# Antibody Fv substitutions against a Bacillales IDEAL domain-containing protein

Target, an IDEAL domain-containing protein from Bacillales: MEWPNFYSNTYGTNNQQVSGLLSEMLIDEQVRLYRKRTLYQEIDEALAEKDKERFLVLTNELREIMAYEAT

Starting Fv, with heavy (H:) and light (L:) chains each numbered sequentially: VH: EVQLQQSGTVLARPGTSVKMSCKASGYIFTDFDMHWVKQRPGQGLEWIGSIDPENGKTNYKQKFKGKAKLTAVTSASTAYMEVNSLTNEDSAVYYCTRDFLGPVLDYWGQGTLVTVSA VL: DIQMTQTTSSLSASLGDRVTIGCRASQDVDDYLNWYQQKPDGAVRLLIYYADLLESGVPSRFSGSGSGTHFSLTISNLEQEDIGTYFCHQSRSLPWTFGSGTKLEIK

The two are predicted to dock like this:
């Protein structure tokens, strides 16, 4: 029973079998909230530049974050 | 799911005021502007104005300045519109609708019918 | 103010038809042109935004095209549920304005 192994057992198992979806959902409320704020600015830029492809990608990402927030 | 639930039908006398509500759910209320749209019977859609619920800042179509007043109560996730000095021309269905970052109104309330008659 | 014109006020078509509804802006609105459907009971929903992007949950038989001042909404394989009035909307500049609507009826 080695306490130094606490992180290695957790990370080893989780990295191999836990999907990226679970990792995204659990880790990063603060990163997700920061990303949402930067998304507003980037969407404004895409509109000003008339970059429809970028606008669609960014707004889809924002809608995913917002759907997650509603749960 | 995003929902905008509007208050019920209003029967009003000329010269009075009406205040209607739009309760938002399924998203963070302060993230997006709320717009209001008027539709007279058998007519098209007319934009009234918008409110930024975070700071209360409003925009109005010129003809509605002084006629309509938009407010929001963030703690209740509810936007309000008051229409004063009612006349027959104010008989309409009024919609609230969410501004999705400036190019589009992506969710609409069910509408509030206001009928003004003597 | 930018005027939005839908020259066809009503349109009658058969199930399975392809219909096209036009919309013209009095000034260049780039791609800031959206389409809404109003059902007979008054319910309004978004169909197409940014000229040609399909809203989530809207059937792919709806499509938009155009840019600048001339736009169209196409409904392929018309179904009974498509009865309603269709409005274009410019979001380029305030005040935001709508077309007068095109009422679609099924024969």
């Amino acid at each position: 029973m080695e306490w130094p192994n606490f992180y290695s057992n957790t990370y080893g198992t989780n990295n191999q079998q836990v999907s990226g979806l679970l990792s995204e959902m659990l880790i990063d409320e603060q990163v997700r909230l920061y990303r949402k704020r930067t998304l507003y600015q980037e969407i404004d830029e895409a509109l000003a530049e008339k970059d429809k492809e970028r606008f669609l990608v960014l707004t889809n990402e924002l809608r995913e974050i917002m759907a997650y927030e509603a749960t | 799911e995003v929902q905008l639930q509007q208050s019920g039908t209003v029967l009003a006398r000329p010269g009075t005021s009406v205040k209607m509500s739009c309760k938002a759910s399924g998203y963070i209320f302060t993230d997006f502007d709320m717009h209001w749209v008027k539709q007279r019977p058998g007519q098209g859609l007319e934009w009234i104005g918008s409110i930024d619920p975070e700071n209360g800042k409003t925009n109005y179509k010129q003809k509605f300045k002084g006629k309509a007043k938009l407010t929001a109560v963030t703690s209740a996730s509810t936007a309000y519109m008051e229409v004063n000095s009612l006349t027959n021309e104010d008989s309409a269905v009024y919609y609230c609708t969410r501004d999705f970052l400036g190019p589009v109104l992506d969710y609409w309330g069910q509408g509030t019918l206001v009928t003004v008659s003597a | 103010d930018i005027q939005m014109t839908q020259t066809t006020s009503s349109l009658s078509a058969s199930l399975g038809d392809r219909v096209t509804i036009g919309c013209r802006a009095s000034q260049d609105v780039d791609d800031y042109l959206n389409w809404y459907q109003q059902k007979p009971d008054g319910a309004v929903r978004l169909l197409i935004y940014y000229a040609d992007l399909l809203e989530s949950g809207v059937p792919s038989r709806f499509s938009g095209s155009g840019s600048g001042t001339h736009f169209s909404l196409t409904i392929s394989n018309l179904e009974q549920e498509d009865i309603g009035t269709y409005f274009c909307h410019q979001s380029r500049s305030l005040p935001w304005t709508f077309g007068s609507g095109t009422k679609l009826e099924i024969k």

All structures here are modelled, and every binding effect is predicted from them rather than measured.

## CDR-H3 and nearby residues

Trial 1 puts glutamine in place of H:Phe100, which packs against target Thr59, Leu62 and Arg63, and tryptophan in place of L:Leu53, which meets Lys52 and Phe55 (unprefixed residues are the target's). In silico, affinity is on par with the starting design, which remains the running best. The pose shifts: H:Gln100 only grazes Phe55, L:Trp53 spreads across Leu47, Lys50, Asp51, Lys52 and Phe55, and two light-chain salt bridges disappear. Gains and losses may cancel.

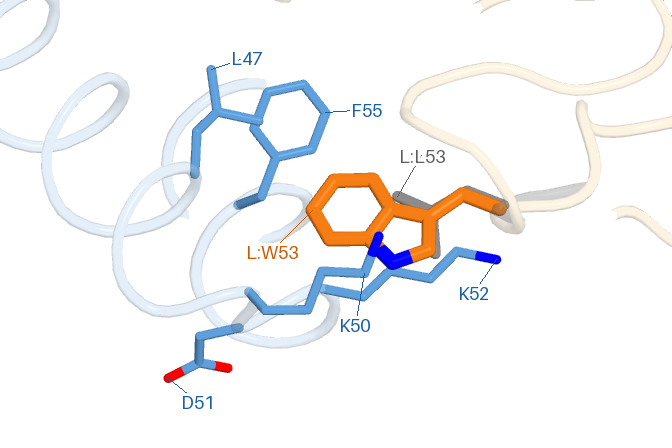
Tryptophan in place of L:Leu53 near Leu47, Lys50, Asp51, Lys52 and Phe55, with the old binder laid onto the new pose (old side chain gray, new orange, target blue). Each close-up shows one of several predicted models, with close polar atoms joined by dashes; the description keeps to bonds found in a majority of the models.

Trial 2 puts glycine in place of H:Glu54, which has no steady contact, and isoleucine in place of H:Pro103, which rests on Phe55. Predicted affinity improves greatly, and both substitutions are carried forward. H:Gly54 makes no contact either, while H:Ile103 reaches Leu47 as well as Phe55. Fuller coverage of this hydrophobic patch is a plausible cause, though neither substitution is tested alone.

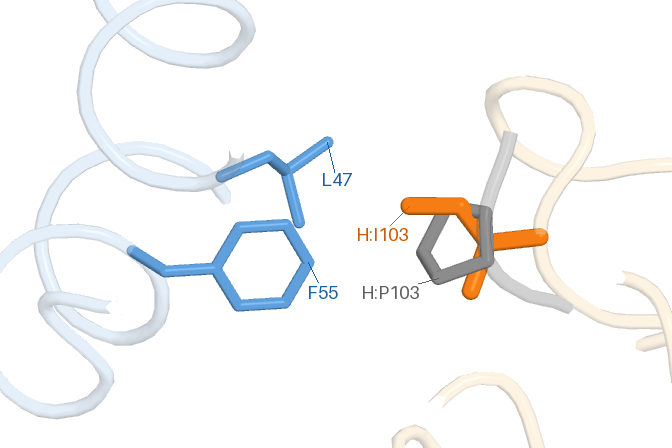
Isoleucine in place of H:Pro103, with Leu47 and Phe55.

Trial 3 tries methionine in place of H:Val104, which has no steady contact. The variant is predicted to bind more strongly and becomes the running best. H:Met104 only brushes Arg63, and H:Phe100 trades Thr59 for Met66. The longer side chain may help seat the loop, but the contacts explain little.

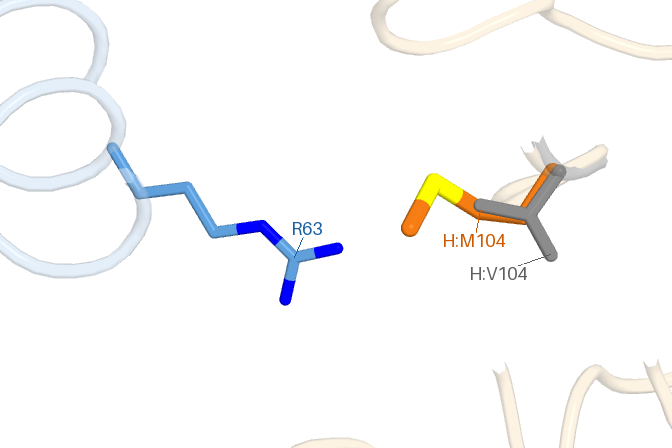
Methionine in place of H:Val104, with Arg63.

Trial 4 combines methionine in place of H:Ile103, on Leu47 and Phe55, with valine in place of L:Tyr50, which packs against both and Lys52. The variant is expected to bind less tightly than the running best. H:Met103 keeps both partners. L:Val50 retains a backbone hydrogen bond to Lys52 but packs only against Phe55, so losing the broad ring may be the cost.

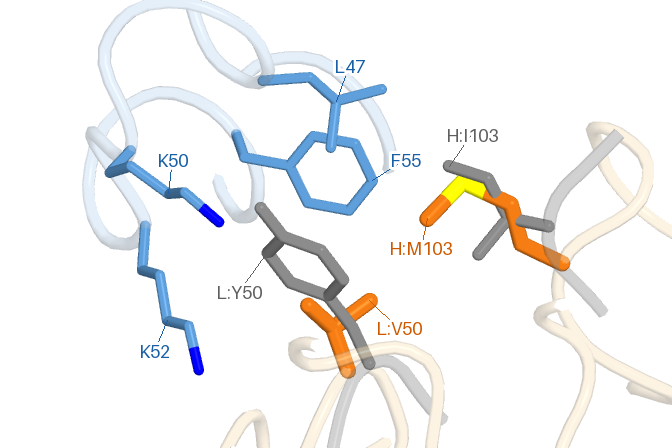
Valine in place of L:Tyr50 and methionine in place of H:Ile103, with Leu47, Lys50, Lys52 and Phe55.

## The rim and the Phe55 patch

Trial 5 puts tyrosine in place of H:Phe32, in CDR-H1 against Met66, and asparagine in place of L:Tyr49, a framework residue against Phe55. After these substitutions, predicted affinity is higher, and both join the running best. H:Tyr32 keeps Met66, L:Asn49 scarcely reaches Phe55, and H:Phe100 returns from Met66 to Thr59. These contacts do not account for the gain.

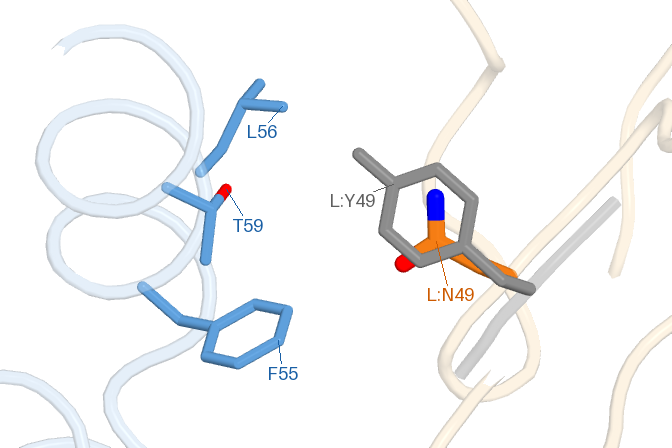
Asparagine in place of L:Tyr49, with Phe55, Leu56 and Thr59.

Trial 6 tests asparagine in place of L:Ser91, a CDR-L3 residue without steady target contact. Predicted affinity falls far below the running best. L:Asn91 makes no contact either, but H:Leu101 loses Phe55, which it touches in the running best, and gains Leu62. The larger side chain may disturb CDR-H3 indirectly.

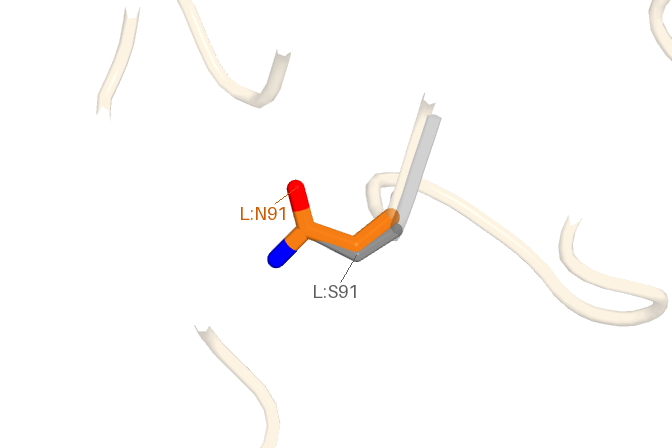
Asparagine in place of L:Ser91, with no target residue close enough to draw.

Trial 7 tries leucine in place of H:Ile28, which lies against Glu69. In silico, affinity is about level, and the running best stands. H:Leu28 touches Glu69 only lightly, while L:Leu53 picks up Leu56. This edge seems to accept either isomer.

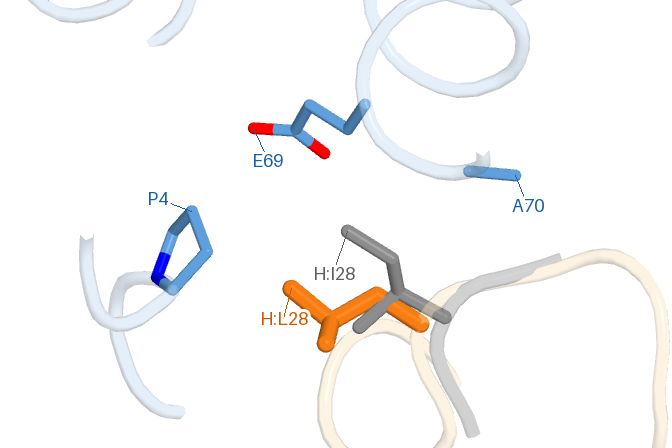
Leucine in place of H:Ile28, with Pro4, Glu69 and Ala70.

Trial 8 pairs valine in place of H:Ile103, on Leu47 and Phe55, with glutamine in place of L:Asp52, which forms a salt bridge with Lys52. Predicted affinity worsens. The shorter H:Val103 hardly reaches its partners, and neutral L:Gln52 packs against Lys52 without the charge pairing. Either loss could be responsible.

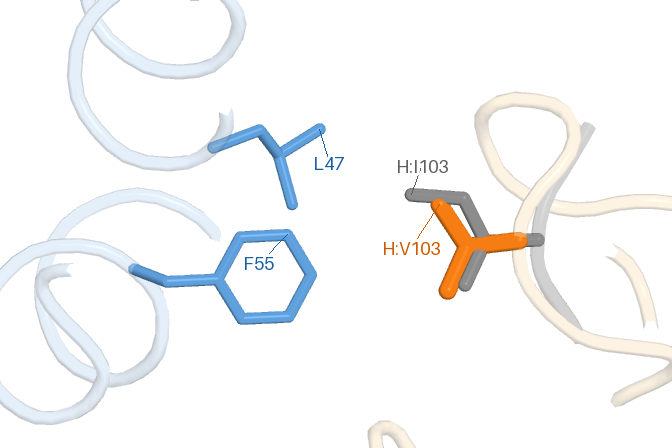
Valine in place of H:Ile103, with Leu47 and Phe55.

Trial 9 revisits tryptophan in place of L:Leu53, now alone; the leucine currently rests on Phe55. The model suggests weaker binding than the running best. L:Trp53 sits on Leu56 instead, and H:Phe100 loses Thr59. The broad contact seen in trial 1 may have depended on that shifted pose.

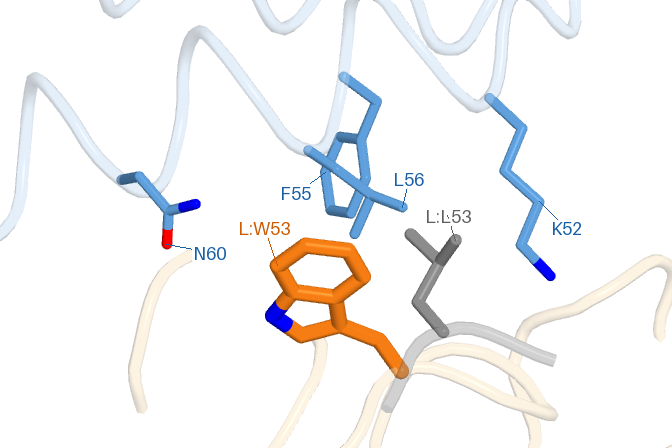
Tryptophan in place of L:Leu53, with Lys52, Phe55, Leu56 and Asn60.

Trial 10 puts threonine in place of H:Leu101, which packs among Tyr40, Ile43, Phe55 and Thr59. The variant is expected to bind less tightly. H:Thr101 merely skims Ile43, Thr59 and Leu62, and is probably too short and polar for this largely hydrophobic site.

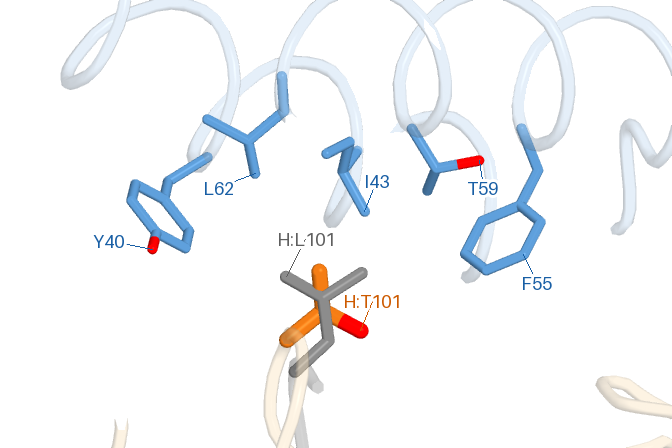
Threonine in place of H:Leu101, with Tyr40, Ile43, Phe55, Thr59 and Leu62.

Trial 11 combines tryptophan in place of H:Tyr32, on Met66, with glutamine in place of L:Ala51, which grazes Lys52. After these substitutions, predicted affinity is much lower. H:Trp32 keeps Met66 and L:Gln51 hydrogen-bonds to Lys52, but H:Leu101 loses Phe55. Extra bulk at either position may unsettle the central packing.

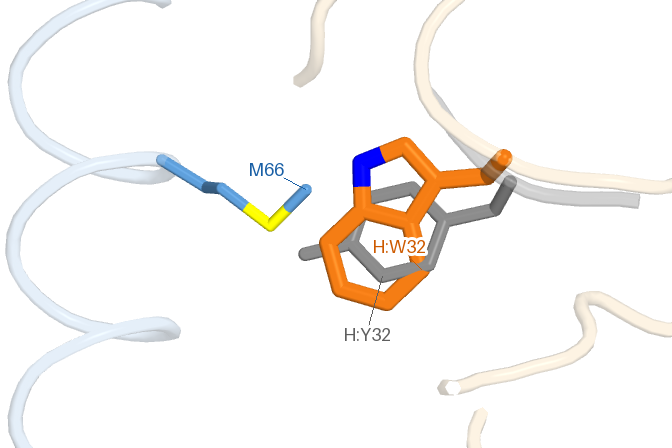
Tryptophan in place of H:Tyr32, with Met66.

## Charge pairs and the helical face around Arg63

Trial 12 tests glycine in place of L:Asp30, the salt-bridge partner of Lys50. Predicted affinity is diminished versus the running best. L:Gly30 has no steady contact and nothing else changes, suggesting that the charge pair contributes.

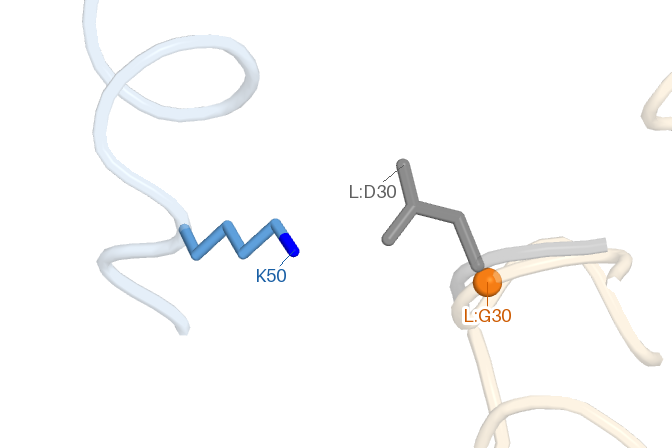
Glycine in place of L:Asp30, with Lys50.

Trial 13 puts asparagine in place of both H:Phe100, on Thr59, Leu62 and Arg63, and H:Asp106, which forms a salt bridge with Arg63. In silico, affinity declines sharply. The binder adopts a different pose, with H:Asn100 hydrogen-bonding to the Leu47 backbone and H:Asn106 out of contact. Removing the ring and the charge together probably releases this face of the target.

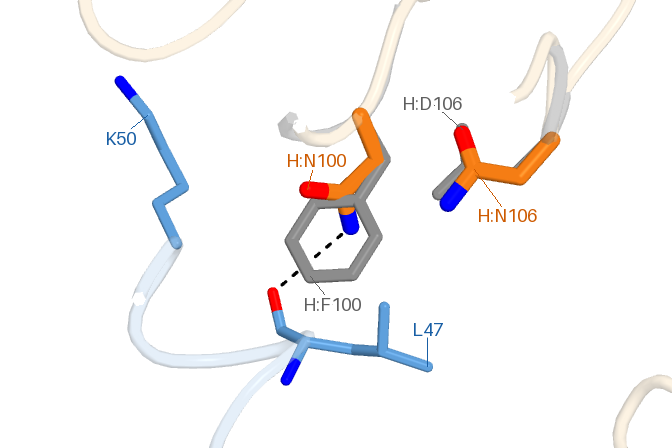
Asparagine in place of H:Phe100 and H:Asp106, with Leu47 and Lys50, the old binder laid onto the new pose.

Trial 14 pairs asparagine in place of H:Gly26, which brushes Ala70, with methionine in place of H:Phe100, on Thr59, Leu62 and Arg63. Predicted affinity worsens greatly. H:Asn26 still brushes Ala70, H:Met100 loses Thr59, and H:Leu101 loses Phe55. A flexible chain may support the loop less well than a ring, though losing glycine's backbone freedom could also matter.

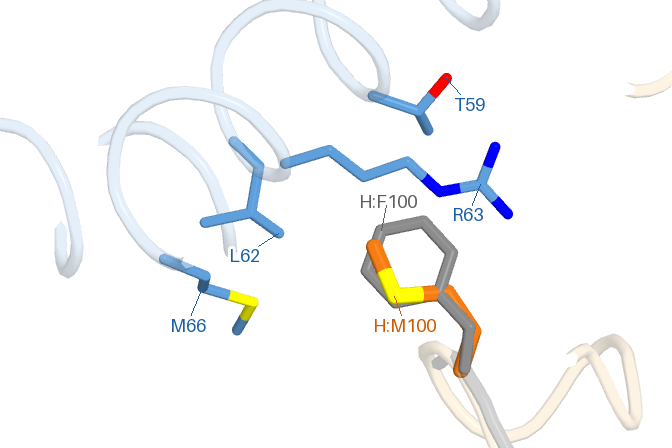
Methionine in place of H:Phe100, with Thr59, Leu62, Arg63 and Met66.

Trial 15 puts aspartate in place of H:Tyr32, on Met66, and valine in place of L:Leu53, on Phe55. The model suggests weaker binding. L:Val53 adds Lys52 and Leu56, but H:Asp32 scarcely touches Met66, H:Leu101 loses Phe55, and H:Arg98 sits near the like-charged Arg63. Lost packing and repulsion may outweigh the new contacts.

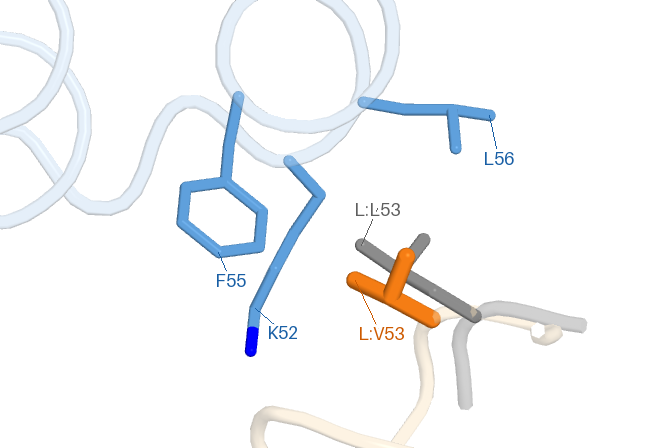
Valine in place of L:Leu53, with Lys52, Phe55 and Leu56.

Trial 16 combines tyrosine in place of H:Phe100, on Thr59, Leu62 and Arg63, with leucine in place of H:Ile103, on Leu47 and Phe55. The variant is expected to bind less tightly. H:Tyr100 hydrogen-bonds to the backbone of Thr59 and Arg63, but H:Leu103 misses Leu47 and H:Leu101 loses Phe55. The new bonds apparently do not repay the lost packing.

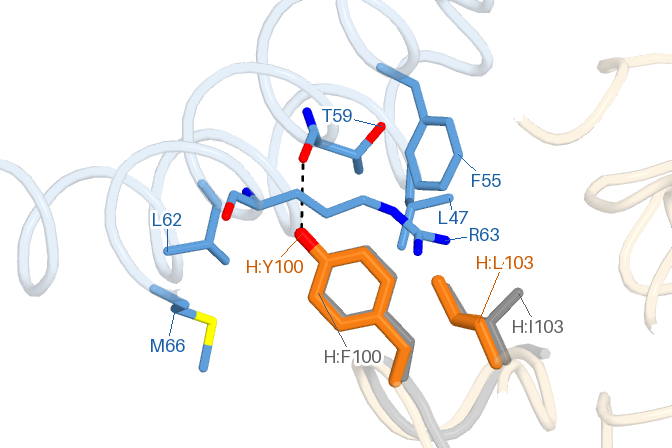
Tyrosine in place of H:Phe100 and leucine in place of H:Ile103, with Leu47, Phe55, Thr59, Leu62, Arg63 and Met66.

Trial 17 repeats tyrosine in place of H:Phe100, now with glutamate in place of H:Asp31, which pairs with Lys36, touches Met66 and lies near the like-charged Glu69. After these substitutions, predicted affinity is lower. H:Glu31 preserves those contacts, while H:Tyr100 makes the same backbone bonds and H:Leu101 again loses Phe55. The recurrence casts suspicion on the tyrosine, though it is never tested alone.

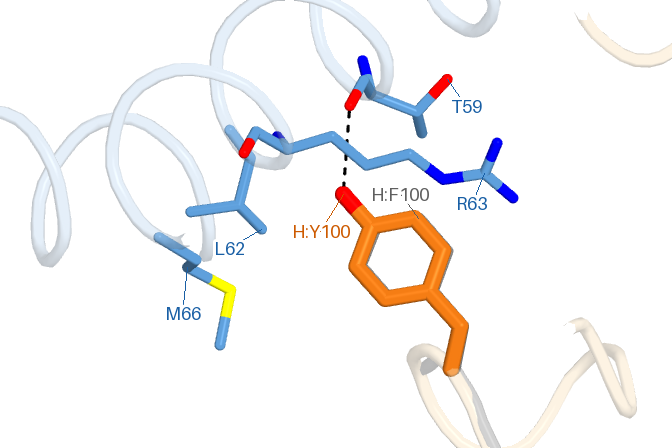
Tyrosine in place of H:Phe100, with Thr59, Leu62, Arg63 and Met66.

Trial 18 tests glycine in place of H:Ile28, which lies against Glu69. Predicted affinity falls far below the running best. H:Gly28 only grazes Ala70, and the H:Asp31 salt bridge to Lys36 breaks. Since leucine is tolerated here, a sizeable side chain may hold CDR-H1 in position.

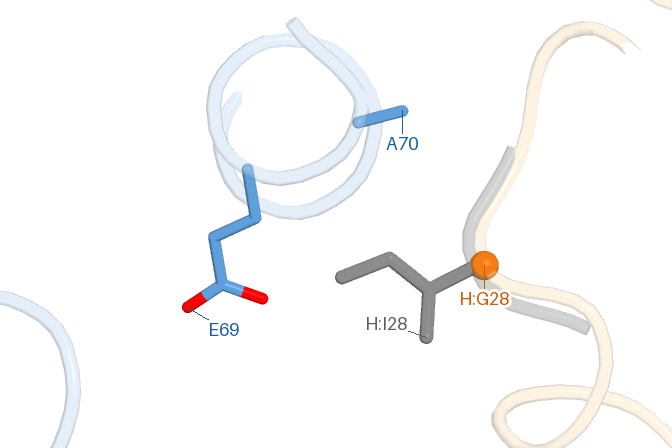
Glycine in place of H:Ile28, with Glu69 and Ala70.

## The overall design

The overall best is the trial 5 design, carrying H:Tyr32, H:Gly54, H:Ile103, H:Met104 and L:Asn49. Its interface is modelled with confidence, and it is predicted to bind far more strongly than the starting design.

Final sequence: VH: EVQLQQSGTVLARPGTSVKMSCKASGYIFTDYDMHWVKQRPGQGLEWIGSIDPGNGKTNYKQKFKGKAKLTAVTSASTAYMEVNSLTNEDSAVYYCTRDFLGIMLDYWGQGTLVTVSA VL: DIQMTQTTSSLSASLGDRVTIGCRASQDVDDYLNWYQQKPDGAVRLLINYADLLESGVPSRFSGSGSGTHFSLTISNLEQEDIGTYFCHQSRSLPWTFGSGTKLEIK

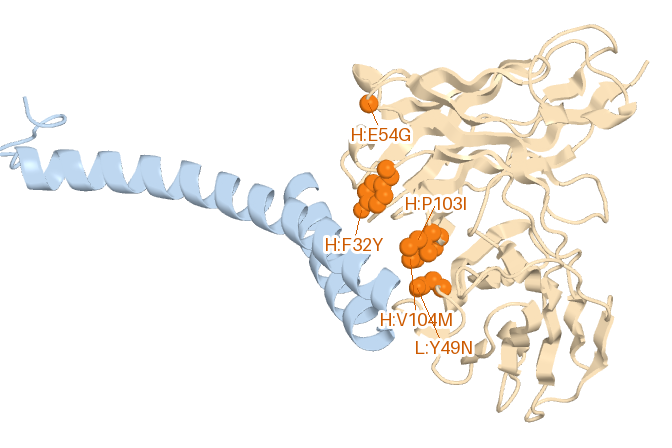
The whole final complex, with the target pale blue, the binder pale orange and side chains that differ from the start as orange spheres.

## What this target wants

The predictions favor hydrophobic coverage of the helical surface around Leu47 and Phe55, supplied by H:Leu101, H:Ile103, H:Met104, L:Tyr50 and L:Leu53. H:Leu101 also reaches Tyr40 and Ile43, and its contact with Phe55 disappears in many variants predicted to be weaker. Alongside, they favor phenylalanine at H:100 against Thr59, Leu62 and Arg63, tyrosine at H:32 against Met66, and isoleucine or leucine at H:28.

Around this core, the favored design meets positive charges with acidic side chains: H:Asp31 for Lys36, L:Asp30 for Lys50, L:Asp31 and L:Asp52 for Lys52, and H:Asp106 and L:Glu55 for Arg63. Only L:Asp30 is tested alone.

The predictions disfavor glycine at H:28 or L:30, threonine at H:101, tryptophan at L:53 in this pose, and asparagine at L:91, even though that position makes no steady contact. Paired substitutions also caution against shrinking H:Ile103 or L:Tyr50, and against gaining hydrogen bonds at the expense of central packing.